# Reading a Helical Face and a Cysteine Loop: An Antibody Fv on a ComFB-Family Protein

The target is a late competence development ComFB family protein from Eubacteriales. Its binding site poses a mixed chemical problem. One part is a helical surface of small and greasy residues (Ala28, Ala29, Pro71, Gly74, Ala75, Ile78) broken by two acids, Asp24 and Asp25. Beside it lies a tight loop, Gly31 to Cys35, with Arg39 nearby. A binder must cover the greasy patch closely, answer the charges, and find something to hold on the loop.

All structures and binding outcomes here are computed from models of the complex, not measured.

Target sequence: MNGEDANSYVIKNVVEELVAFHLDDCIAAAGTCGCPRCRADITAYTLNHFPPRYVVTEMGDILVRANMMTPQSGADIIAEVMQAIKVVSQSPHHKSESPVG

The binder is an antibody Fv, with heavy chain HC and light chain LC, each numbered sequentially from its first residue.

Starting design: VH: EVQLQESGPSLVKPSQTLSLTCSVTGDSIELALWSWIRKFPGNKLEYMGYIFLEPYKFYHPSLKSRISITRDTSKNQYYLQLNSVTTEDTATYYCARGAGRYWGQGTSVTVSS VL: DIVLTQSPATLSVTPGDSVSLSCRASQSVGSSLHWYQQKSHESPRLLIKYATTLMSGIPSRFSGSGSGTDFTLSINSVETEDFGMYFCQQRHKSPTTFGGGTKLEIK

Backbone model:
């Protein structure tokens, strides 16, 4: 153990990465608000309704996302994100100055 | 780097079906959202629709009875079919990643007798 | 459908001028308003996402502002390469729609 080696490894929930990977497509498909708050709420809802999958990886290793998907796992995450969008869009928490008119 | 290329006929007769192909390189089309967008003479853009993971797809309401967007993941291609075309369907057709993140070069289609 | 109205339809300027292009939405789109440039014989290029975020590789003379229904694309000191069509797009509500465009042309 040493400080540089400890900084080289992180624990990642692969589901977080998969949600982030698909979020833009899902928001586009739903035609909903994609502001930072809505994105965070959608992500949090999804993560609370989808089992986590923790792995240990090196800091900065972006290939983890690409190698953790099966087609069915990706489909299941997309479906859950789409459900989360339905929930969030009904009662958005964003601080939006929506001018009427 | 994702690259998109449209292909298909440049001339289609009225009442026929317009069929276009988008060939994608640099990434898999599986589990991603892919769009068709067209630009009419006069520079008006219309978002025609997308294909995504089942059951998620979208067709513009004005085209809903005539349009079909499909894909073949083994060829890494997705397709536009537009039935019963008229001269009003004359446009440049683009395939696009997502709702407009990356665009193909466009293919000009004229509907004329 | 959310209608996006761009004005002016044509803007004639001399290189070096600073300009503002307007996009108005028929109802609030929050910040989900995106700007594209299309030069002659080219595909559209995304300039700004979510009203204000400049895409990588786009010159800093481009900027965006606005929220809700009123949005502006600003170009400080127009260069000859900037002439072309500019479109706004909303992705807030399905179907995604585009504005009618503003042609930026040399005076």
């Amino acid at each position: 153990m040493n400080g540089e080696d400890a900084n080289s490894y992180v624990i990642k929930n692969v589901v977080e990465e998969l949600v982030a990977f698909h979020l833009d497509d899902c928001i586009a498909a739903a035609g909903t608000c994609g502001c930072p708050r809505c994105r965070a709420d959608i992500t949090a809802y999804t993560l609370n309704h989808f089992p986590p999958r923790y792995v240990v990886t090196e800091m900065g290793d972006i290939l983890v996302r690409a190698n953790m998907m099966t087609p069915q796992s990706g489909a299941d995450i997309i479906a859950e994100v789409m459900q989360a969008i339905k929930v969030v869009s009904q009662s958005p928490h964003h601080k939006s100055e929506s001018p009427v008119g | 780097e994702v690259q998109l290329q449209e292909s298909g006929p440049s001339l289609v007769k009225p009442s026929q079906t317009l069929s276009l192909t988008c060939s994608v390189t640099g990434d898999s089309i599986e589990l991603a959202l892919w769009s068709w967008i067209r630009k009419f003479p006069g520079n008006k853009l219309e978002y025609m629709g997308y294909i995504f993971l089942e059951p998620y797809k979208f067709y513009h309401p004005s085209l809903k009875s005539r349009i079909s967007i499909t894909r073949d993941t083994s060829k890494n291609q997705y397709y536009l079919q537009l039935n019963s075309v008229t001269t009003e369907d004359t446009a440049t057709y683009y395939c696009a990643r997502g709702a407009g993140r990356y665009w193909g070069q466009g293919t000009s289609v004229t509907v004329s007798s | 459908d959310i209608v996006l109205t761009q004005s002016p339809a044509t803007l004639s300027v001399t290189p070096g001028d600073s300009v503002s292009l307007s996009c108005r939405a028929s109802q609030s789109v929050g910040s989900s308003l995106h700007w594209y440039q299309q030069k002659s014989h080219e595909s559209p290029r995304l300039l700004i996402k979510y009203a204000t975020t400049l895409m990588s590789g786009i010159p800093s003379r481009f900027s965006g502002s606005g929220s809700g229904t009123d949005f502006t694309l600003s170009i400080n000191s127009v260069e000859t390469e900037d002439f072309g069509m500019y479109f706004c797009q909303q992705r807030h509500k399905s179907p995604t729609t585009f504005g009618g465009g503003t042609k930026l042309e040399i005076k």

In the starting model, HC Leu31, Leu33, Phe52 and Leu53 cover the helices, HC Arg97 forms a salt bridge with target Asp25, and LC Tyr50 reaches Gly34 and Arg39.

## Step 1. HC E30L + E54D

HC Glu30, in CDR-H1, only grazes target Pro71. HC Glu54, in CDR-H2, has no steady contact. The interaction made by the E30L+E54D variant is predicted to gain strength over the current lead, here the starting design, and both mutations are carried forward. The contacts hardly change: Leu30 still only brushes Pro71, and Asp54 touches nothing. A greasy side chain probably suits proline better than a charged one, but the contacts do not really explain the gain.

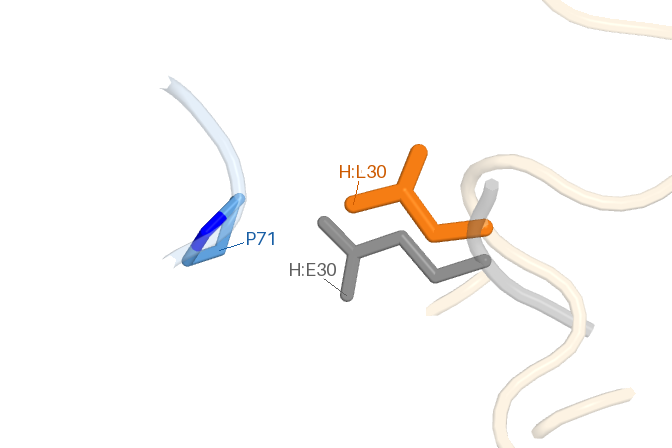
Close-up of HC E30L beside target Pro71, with the old side chain in gray, the new one in orange and the target residue in blue. Only one of the repeated predictions is pictured each time, with dashes for its possible hydrogen bonds; some don't hold up in repeat predictions, and the text doesn't count them.

## Step 2. HC D27S + Y50I

HC Asp27 (CDR-H1) lightly touches target Phe21. HC Tyr50 (CDR-H2) lies against Ala29 and hydrogen-bonds to its backbone. Set against the current lead, D27S+Y50I is computed to be worse, and the lead stands. Ile50 still covers Ala29 but, having no polar group, cannot keep the hydrogen bond, which likely contributes. The pose also shifts: HC Leu33 loses its backbone hydrogen bond to Asp25, while HC Phe52 gains contact with Ala75 and Ala79.

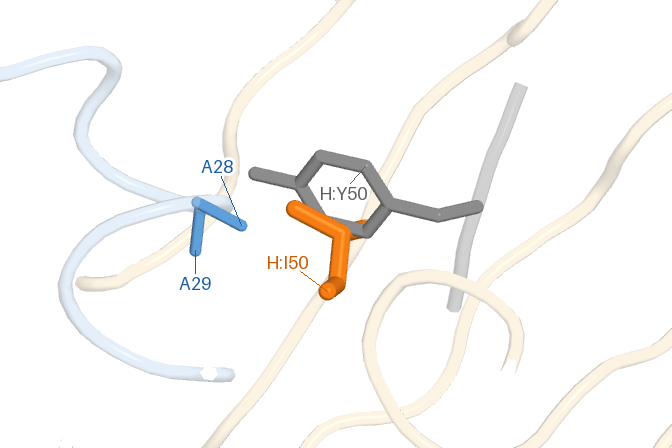
Close-up of HC Y50I with target Ala28 and Ala29.

## Step 3. HC D27E + L31I + A32P

All three positions are in CDR-H1. Asp27 grazes target Phe21, Ala32 grazes Asp25, and Leu31 does the most, covering Pro71, Gly74, Ala75 and Ile78 while its backbone hydrogen-bonds to His22. Binding by the triple variant is modeled to trail that of the current lead, which is kept. Ile31 retains only Pro71 and Gly74, and the hydrogen bond to His22 is gone. Proline stiffens a backbone, so Pro32 may disturb its neighbor, though the mutations are not separated.

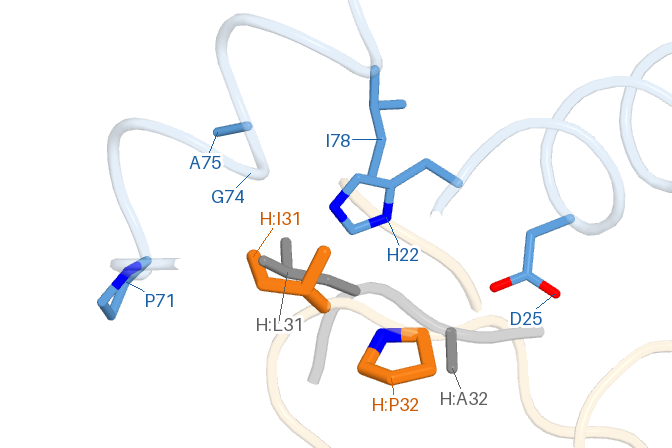
Close-up of HC L31I and A32P with target His22, Asp25, Pro71, Gly74, Ala75 and Ile78.

## Step 4. HC Y56M + LC Y50T + LC H92S

HC Tyr56 (CDR-H2) sits against target Met82, LC Tyr50 (CDR-L2) against Gly34, and LC His92 (CDR-L3) just reaches Gly31. The predicted binding call for this trio is unchanged relative to the current lead, so nothing is carried forward. Met56 still covers Met82, Ser92 still reaches Gly31, and Thr50 makes only light contact with Gly34, Cys35 and Arg39. Threonine is smaller than tyrosine but also carries a hydroxyl, which may help it serve here.

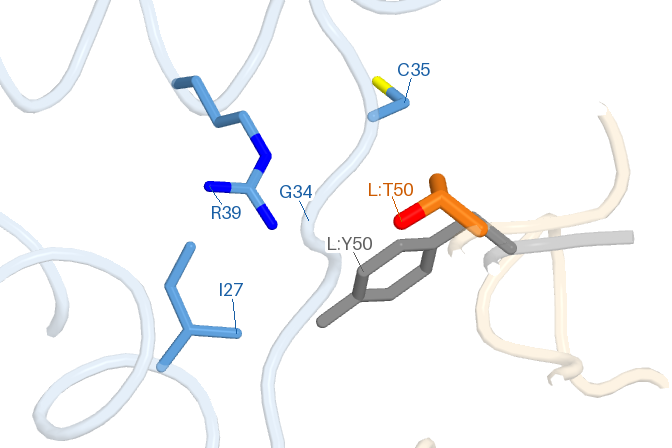
Close-up of LC Y50T with target Ile27, Gly34, Cys35 and Arg39.

## Step 5. HC A32R + K57E

HC Ala32 (CDR-H1) grazes target Asp25, and HC Lys57 (CDR-H2) has no steady contact. Under A32R+K57E, binding to the target is predicted to be unaffected, and the lead stays as it is. Arg32 forms a salt bridge with Asp25, lies against Phe21 and hydrogen-bonds to that residue's backbone; Glu57 touches nothing. Asp25 is already paired with HC Arg97, so a second positive charge may add little.

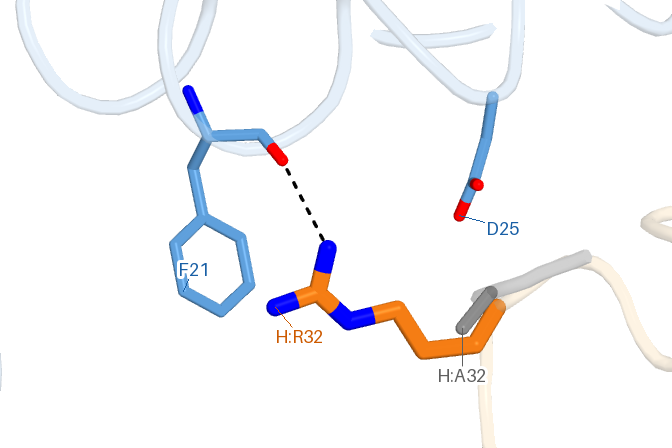
Close-up of HC A32R with target Phe21 and Asp25.

## Step 6. HC G98Q + LC Y50F

HC Gly98 (CDR-H3) lightly meets target Asp25, while LC Tyr50 again rests on Gly34. The G98Q+Y50F variant is predicted to lose a great deal of strength against the current lead, which is retained. The model settles on no trustworthy arrangement, so new contacts cannot be read. Phenylalanine keeps the ring but drops the hydroxyl, and glutamine adds bulk where glycine had none; either could be at fault.

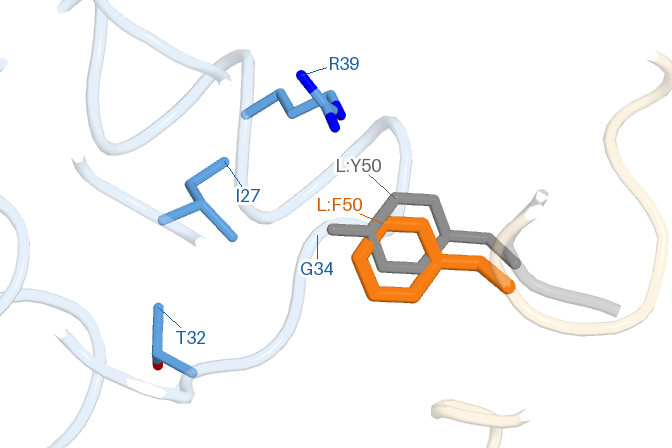
Close-up of LC Y50F, laid onto the earlier design's pose, with target Ile27, Thr32, Gly34 and Arg39.

## Step 7. HC L31Y + LC S28W

HC Leu31 has the greasy contacts and backbone hydrogen bond described in Step 3. LC Ser28 (CDR-L1) has no steady contact. Compared with the current lead, L31Y+S28W is computed to be far worse, and neither mutation is kept. The complex cannot be placed reliably. Both new side chains are large aromatics, and Tyr31 would probably crowd a site that leucine already fills, but the pair is not untangled.

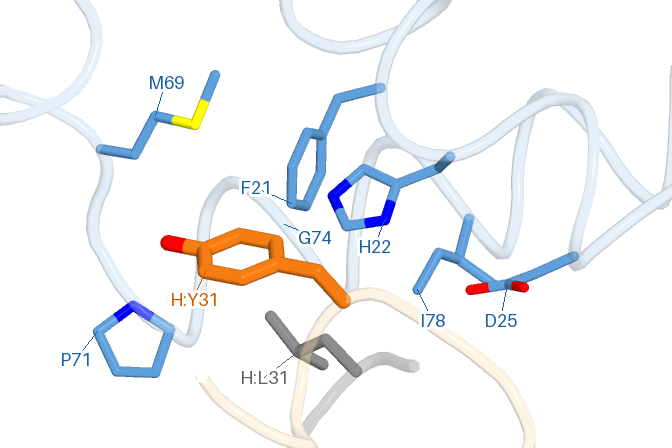
Close-up of HC L31Y, laid onto the earlier design's pose, with target Phe21, His22, Asp25, Met69, Pro71, Gly74 and Ile78.

## Step 8. HC L31N + LC K93G + LC S94L

HC Leu31 is changed once more, together with LC Lys93 and Ser94, two CDR-L3 residues without steady contacts. Binding by this variant is predicted to surpass that of the current lead, and all three mutations are carried forward. Asn31 gives up some greasy contact and the backbone bond to His22, but its side chain hydrogen-bonds to the backbone of target Pro71 and still meets Gly74 and Ile78. Leu94 now covers Ala30 and Gly31, and Gly93 brushes Gly31. New greasy contact from Leu94 is a likely contributor, though the three arrive together.

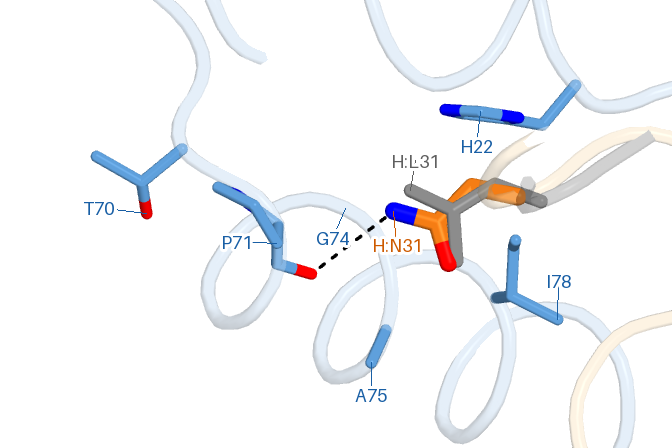
Close-up of HC L31N with target His22, Thr70, Pro71, Gly74, Ala75 and Ile78.

## Step 9. HC L33F + LC L94F

HC Leu33 (CDR-H1) nestles among target Asp25, Ala28 and Ala29, with a backbone hydrogen bond to Asp25. LC Leu94 covers Ala30 and Gly31. The predicted binding call for L33F+L94F is greatly weakened relative to the current lead, which stays. Phe33 touches the same three residues but loses the backbone bond, and HC Leu30 loses Pro71. Phe94 even adds Ala29. The larger rings may fit only by displacing neighbors; the contacts alone do not account for so large a drop.

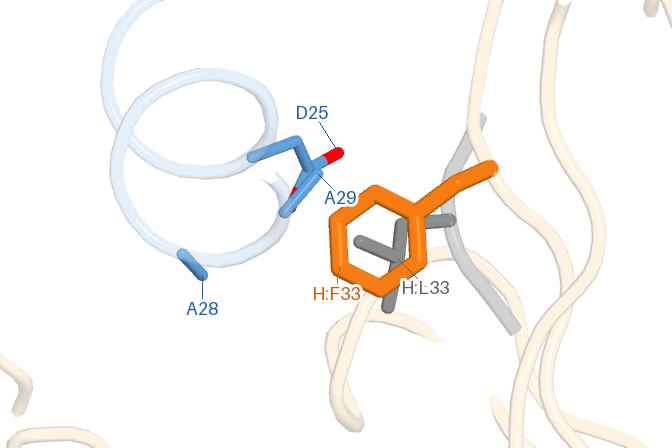
Close-up of HC L33F with target Asp25, Ala28 and Ala29.

## Step 10. HC N31L + LC G30Y + LC L94S

Two mutations restore earlier residues, removing Asn31's hydrogen bond to target Pro71 and Leu94's cover over Ala30 and Gly31. The third puts tyrosine at LC Gly30 (CDR-L1), which has no steady contact. Under this trio, binding to the target is predicted to be far worse, and the lead is unchanged. No dependable pose emerges. Leu31 and Ser94 both sat in an earlier lead, so the bulk of Tyr30 is a reasonable suspect, but not a proven one.

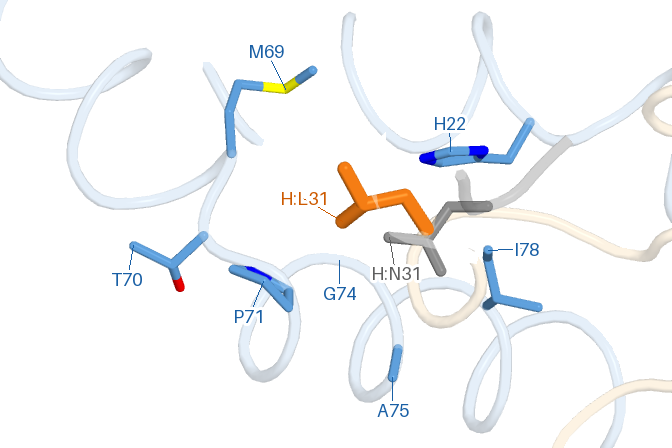
Close-up of HC N31L with target His22, Met69, Thr70, Pro71, Gly74, Ala75 and Ile78.

## Step 11. HC R97L + LC Y50F

HC Arg97 (CDR-H3) holds target Asp25 in a salt bridge. LC Tyr50 rests on Gly34 and Arg39 and hydrogen-bonds to Arg39. The interaction made by the R97L+Y50F variant is predicted to lose strength heavily against the current lead, which is kept. The modeled pose is too uncertain to read. Leucine cannot answer an acid's charge, and phenylalanine cannot replace tyrosine's hydrogen bond, so both losses plausibly matter.

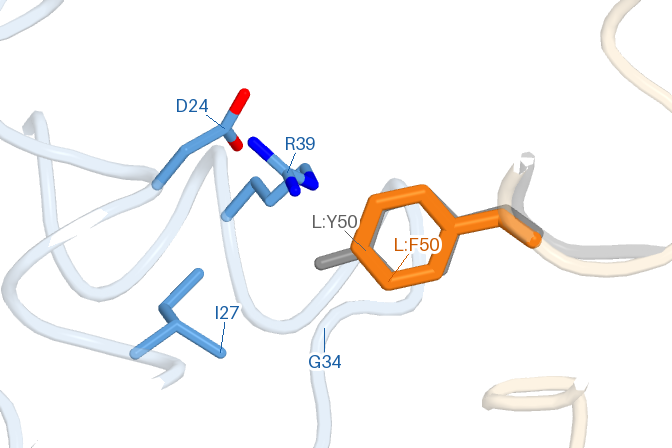
Close-up of LC Y50F, laid onto the earlier design's pose, with target Asp24, Ile27, Gly34 and Arg39.

## Step 12. LC G30K + H92T + L94W

LC Gly30 is still without a steady contact, His92 skims target Gly31 and Thr32, and Leu94 covers Ala30 and Gly31. Measured against the current lead, this triple variant is computed to be far worse, and none of it is retained. Again no reliable arrangement appears. Tryptophan is much bulkier than leucine and may not fit over Ala30 and Gly31, although Lys30 and Thr92 could share the blame.

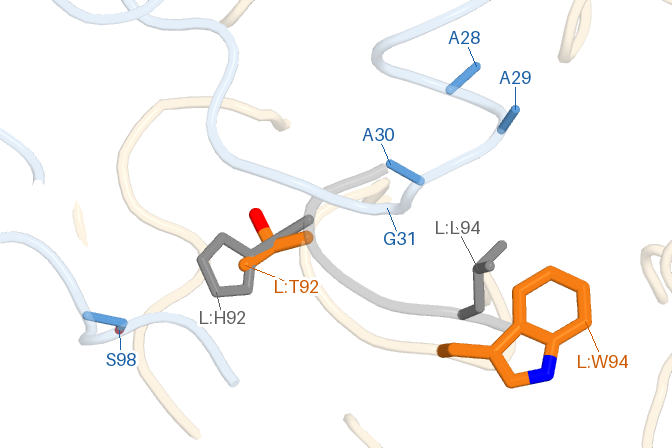
Close-up of LC L94W and H92T, laid onto the earlier design's pose, with target Ala28, Ala29, Ala30, Gly31 and Ser98.

## Step 13. LC G30H + H92N

The same two loop positions change again, Gly30 from no steady contact and His92 from its light touch on target Gly31 and Thr32. Binding by the G30H+H92N variant is predicted to surpass that of the current lead, and both mutations are carried forward. His30 lies against Cys33 and His94 and hydrogen-bonds to His94. The Asn92 side chain hydrogen-bonds to the backbone of Cys33. Nearby, LC Ser31 meets Cys35, LC Ser32 bonds to the Gly34 backbone, and LC Tyr50 bonds to Asp24. These new polar contacts likely underlie the gain, with credit shared between the mutations.

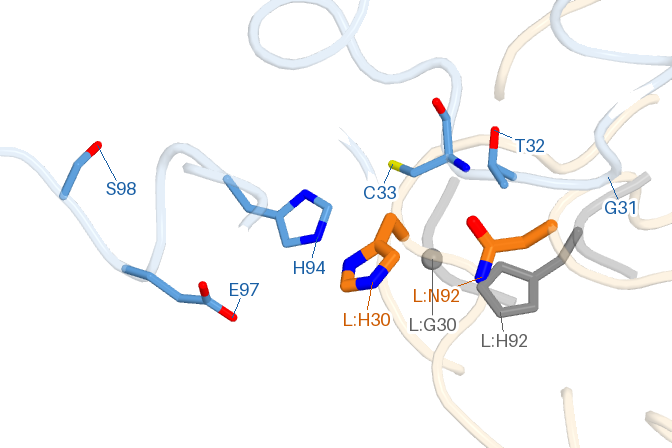
Close-up of LC H92N and G30H with target Gly31, Thr32, Cys33, His94, Glu97 and Ser98.

## Step 14. HC L33F + L53Q

HC Leu33 holds target Asp25, Ala28 and Ala29 as before, and HC Leu53 (CDR-H2) covers Ala75 and Ile78. The predicted binding call for L33F+L53Q is unchanged relative to the current lead, so the lead stays. Phe33 spreads over Asp25, Cys26, Ala29, Ile78 and Met82, while Gln53 makes only light contacts. The pose shifts, and HC Asn31 loses its hydrogen bond to Pro71. Phenylalanine's wider greasy contact may offset what the polar glutamine gives up.

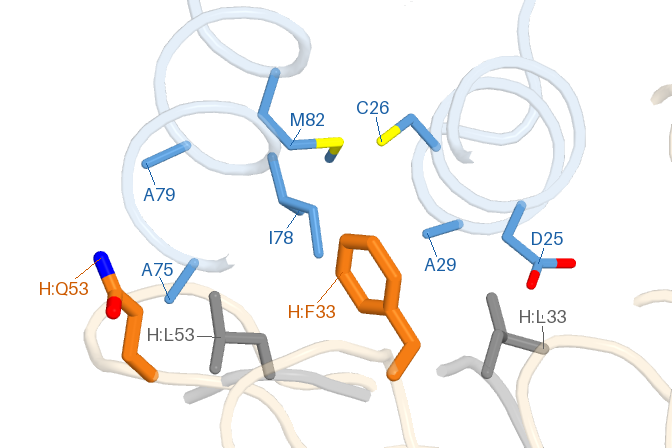
Close-up of HC L33F and L53Q with target Asp25, Cys26, Ala29, Ala75, Ile78, Ala79 and Met82.

## Step 15. LC H30D + L94A

LC His30 contacts target Cys33 and hydrogen-bonds to His94; LC Leu94 covers Ala30 and Gly31. Under H30D+L94A, binding to the target is predicted to be far worse, and both original residues stay. No credible pose is found. Aspartate lacks histidine's ring and alanine offers little greasy surface, so each probably costs contact, in proportions that cannot be told.

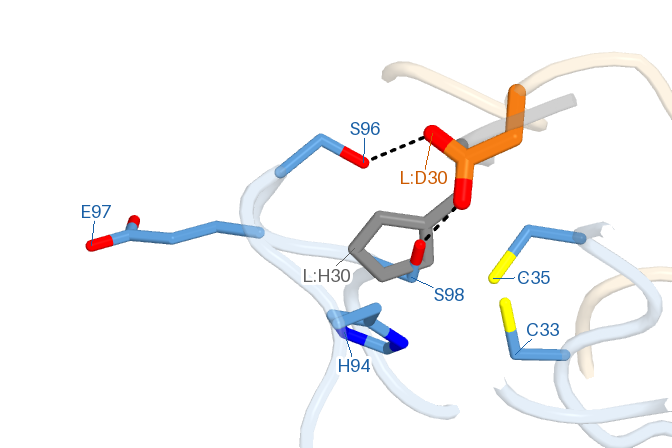
Close-up of LC H30D with target Cys33, Cys35, His94, Ser96, Glu97 and Ser98.

## Step 16. HC A32R + F52L + L53I

HC Ala32 grazes target Asp25, Phe52 (CDR-H2) spans Asp25, Cys26, Ala29 and Ile78, and Leu53 covers Ala75 and Ile78. The interaction made by this variant is predicted to keep the strength of the current lead, which remains in place. Leu52 retains only Ile78, and Ile53 matches Leu53. Arg32 forms a salt bridge with Asp25 as HC Arg97 loses its own; one positive charge seems to stand in for the other.

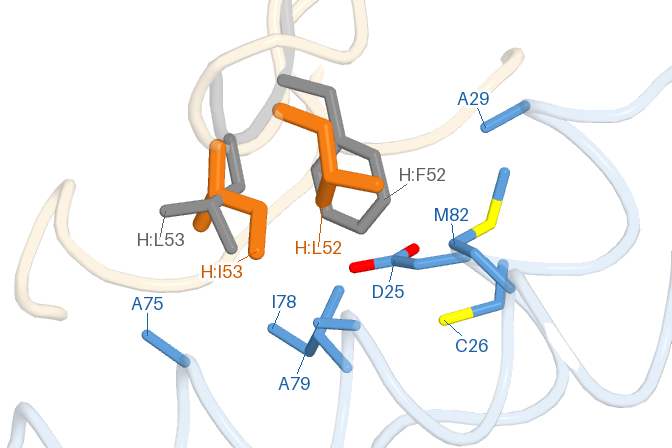
Close-up of HC F52L and L53I with target Asp25, Cys26, Ala29, Ala75, Ile78, Ala79 and Met82.

## The final design

The best design is the lead from Step 13, carrying HC E30L+L31N+E54D and LC G30H+H92N+K93G+S94L. It is predicted to bind far better than the starting design.

Final design: VH: EVQLQESGPSLVKPSQTLSLTCSVTGDSILNALWSWIRKFPGNKLEYMGYIFLDPYKFYHPSLKSRISITRDTSKNQYYLQLNSVTTEDTATYYCARGAGRYWGQGTSVTVSS VL: DIVLTQSPATLSVTPGDSVSLSCRASQSVHSSLHWYQQKSHESPRLLIKYATTLMSGIPSRFSGSGSGTDFTLSINSVETEDFGMYFCQQRNGLPTTFGGGTKLEIK

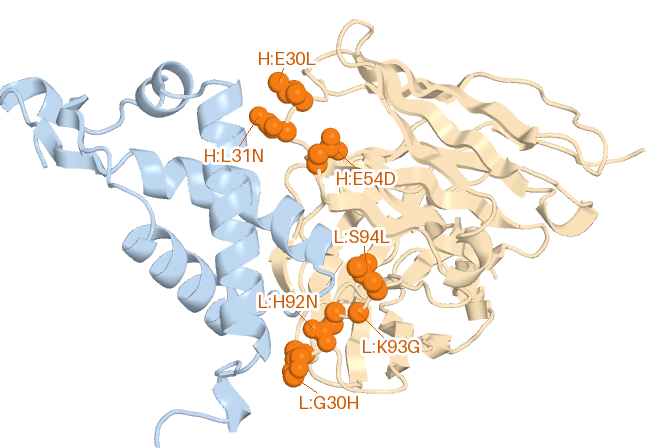
The whole final complex, with the target in pale blue, the binder in pale orange and the side chains that differ from the start as orange spheres.

## What this target wants from a binder

On the helical face, the predictions favor greasy side chains of moderate size. HC Leu33, Phe52 and Leu53 do this work, yet some exchange is tolerated: Phe33 with Gln53, and Leu52 with Ile53, hold level in combination. HC position 31 is more particular. Asparagine, reaching the Pro71 backbone, belongs to an improved design, whereas variants containing isoleucine or tyrosine fall back. HC Tyr50 is worth keeping for its hydrogen bond to the Ala29 backbone.

Target Asp25 calls for a positive charge. HC Arg97 supplies it, and an arginine at HC 32 may share or take over the role. Leucine at 97 appears only in a much weaker variant, alongside another suspect change.

On the loop, LC 30 and 92 favor compact polar side chains that can hydrogen-bond, as His30 and Asn92 do together. Tyrosine, lysine and aspartate at LC 30 all occur in far weaker combinations. LC 94 favors leucine: phenylalanine, tryptophan, alanine and a return to serine each accompany large losses, never alone. At LC 50, keep tyrosine. Threonine is tolerated in one combination, but phenylalanine, without a hydroxyl, appears in two variants that fail badly in the predictions.

The main things to avoid are oversized aromatics at tight positions and the loss of polar groups that already have a partner. Because most mutations were tested in company, these remain working preferences, not rules.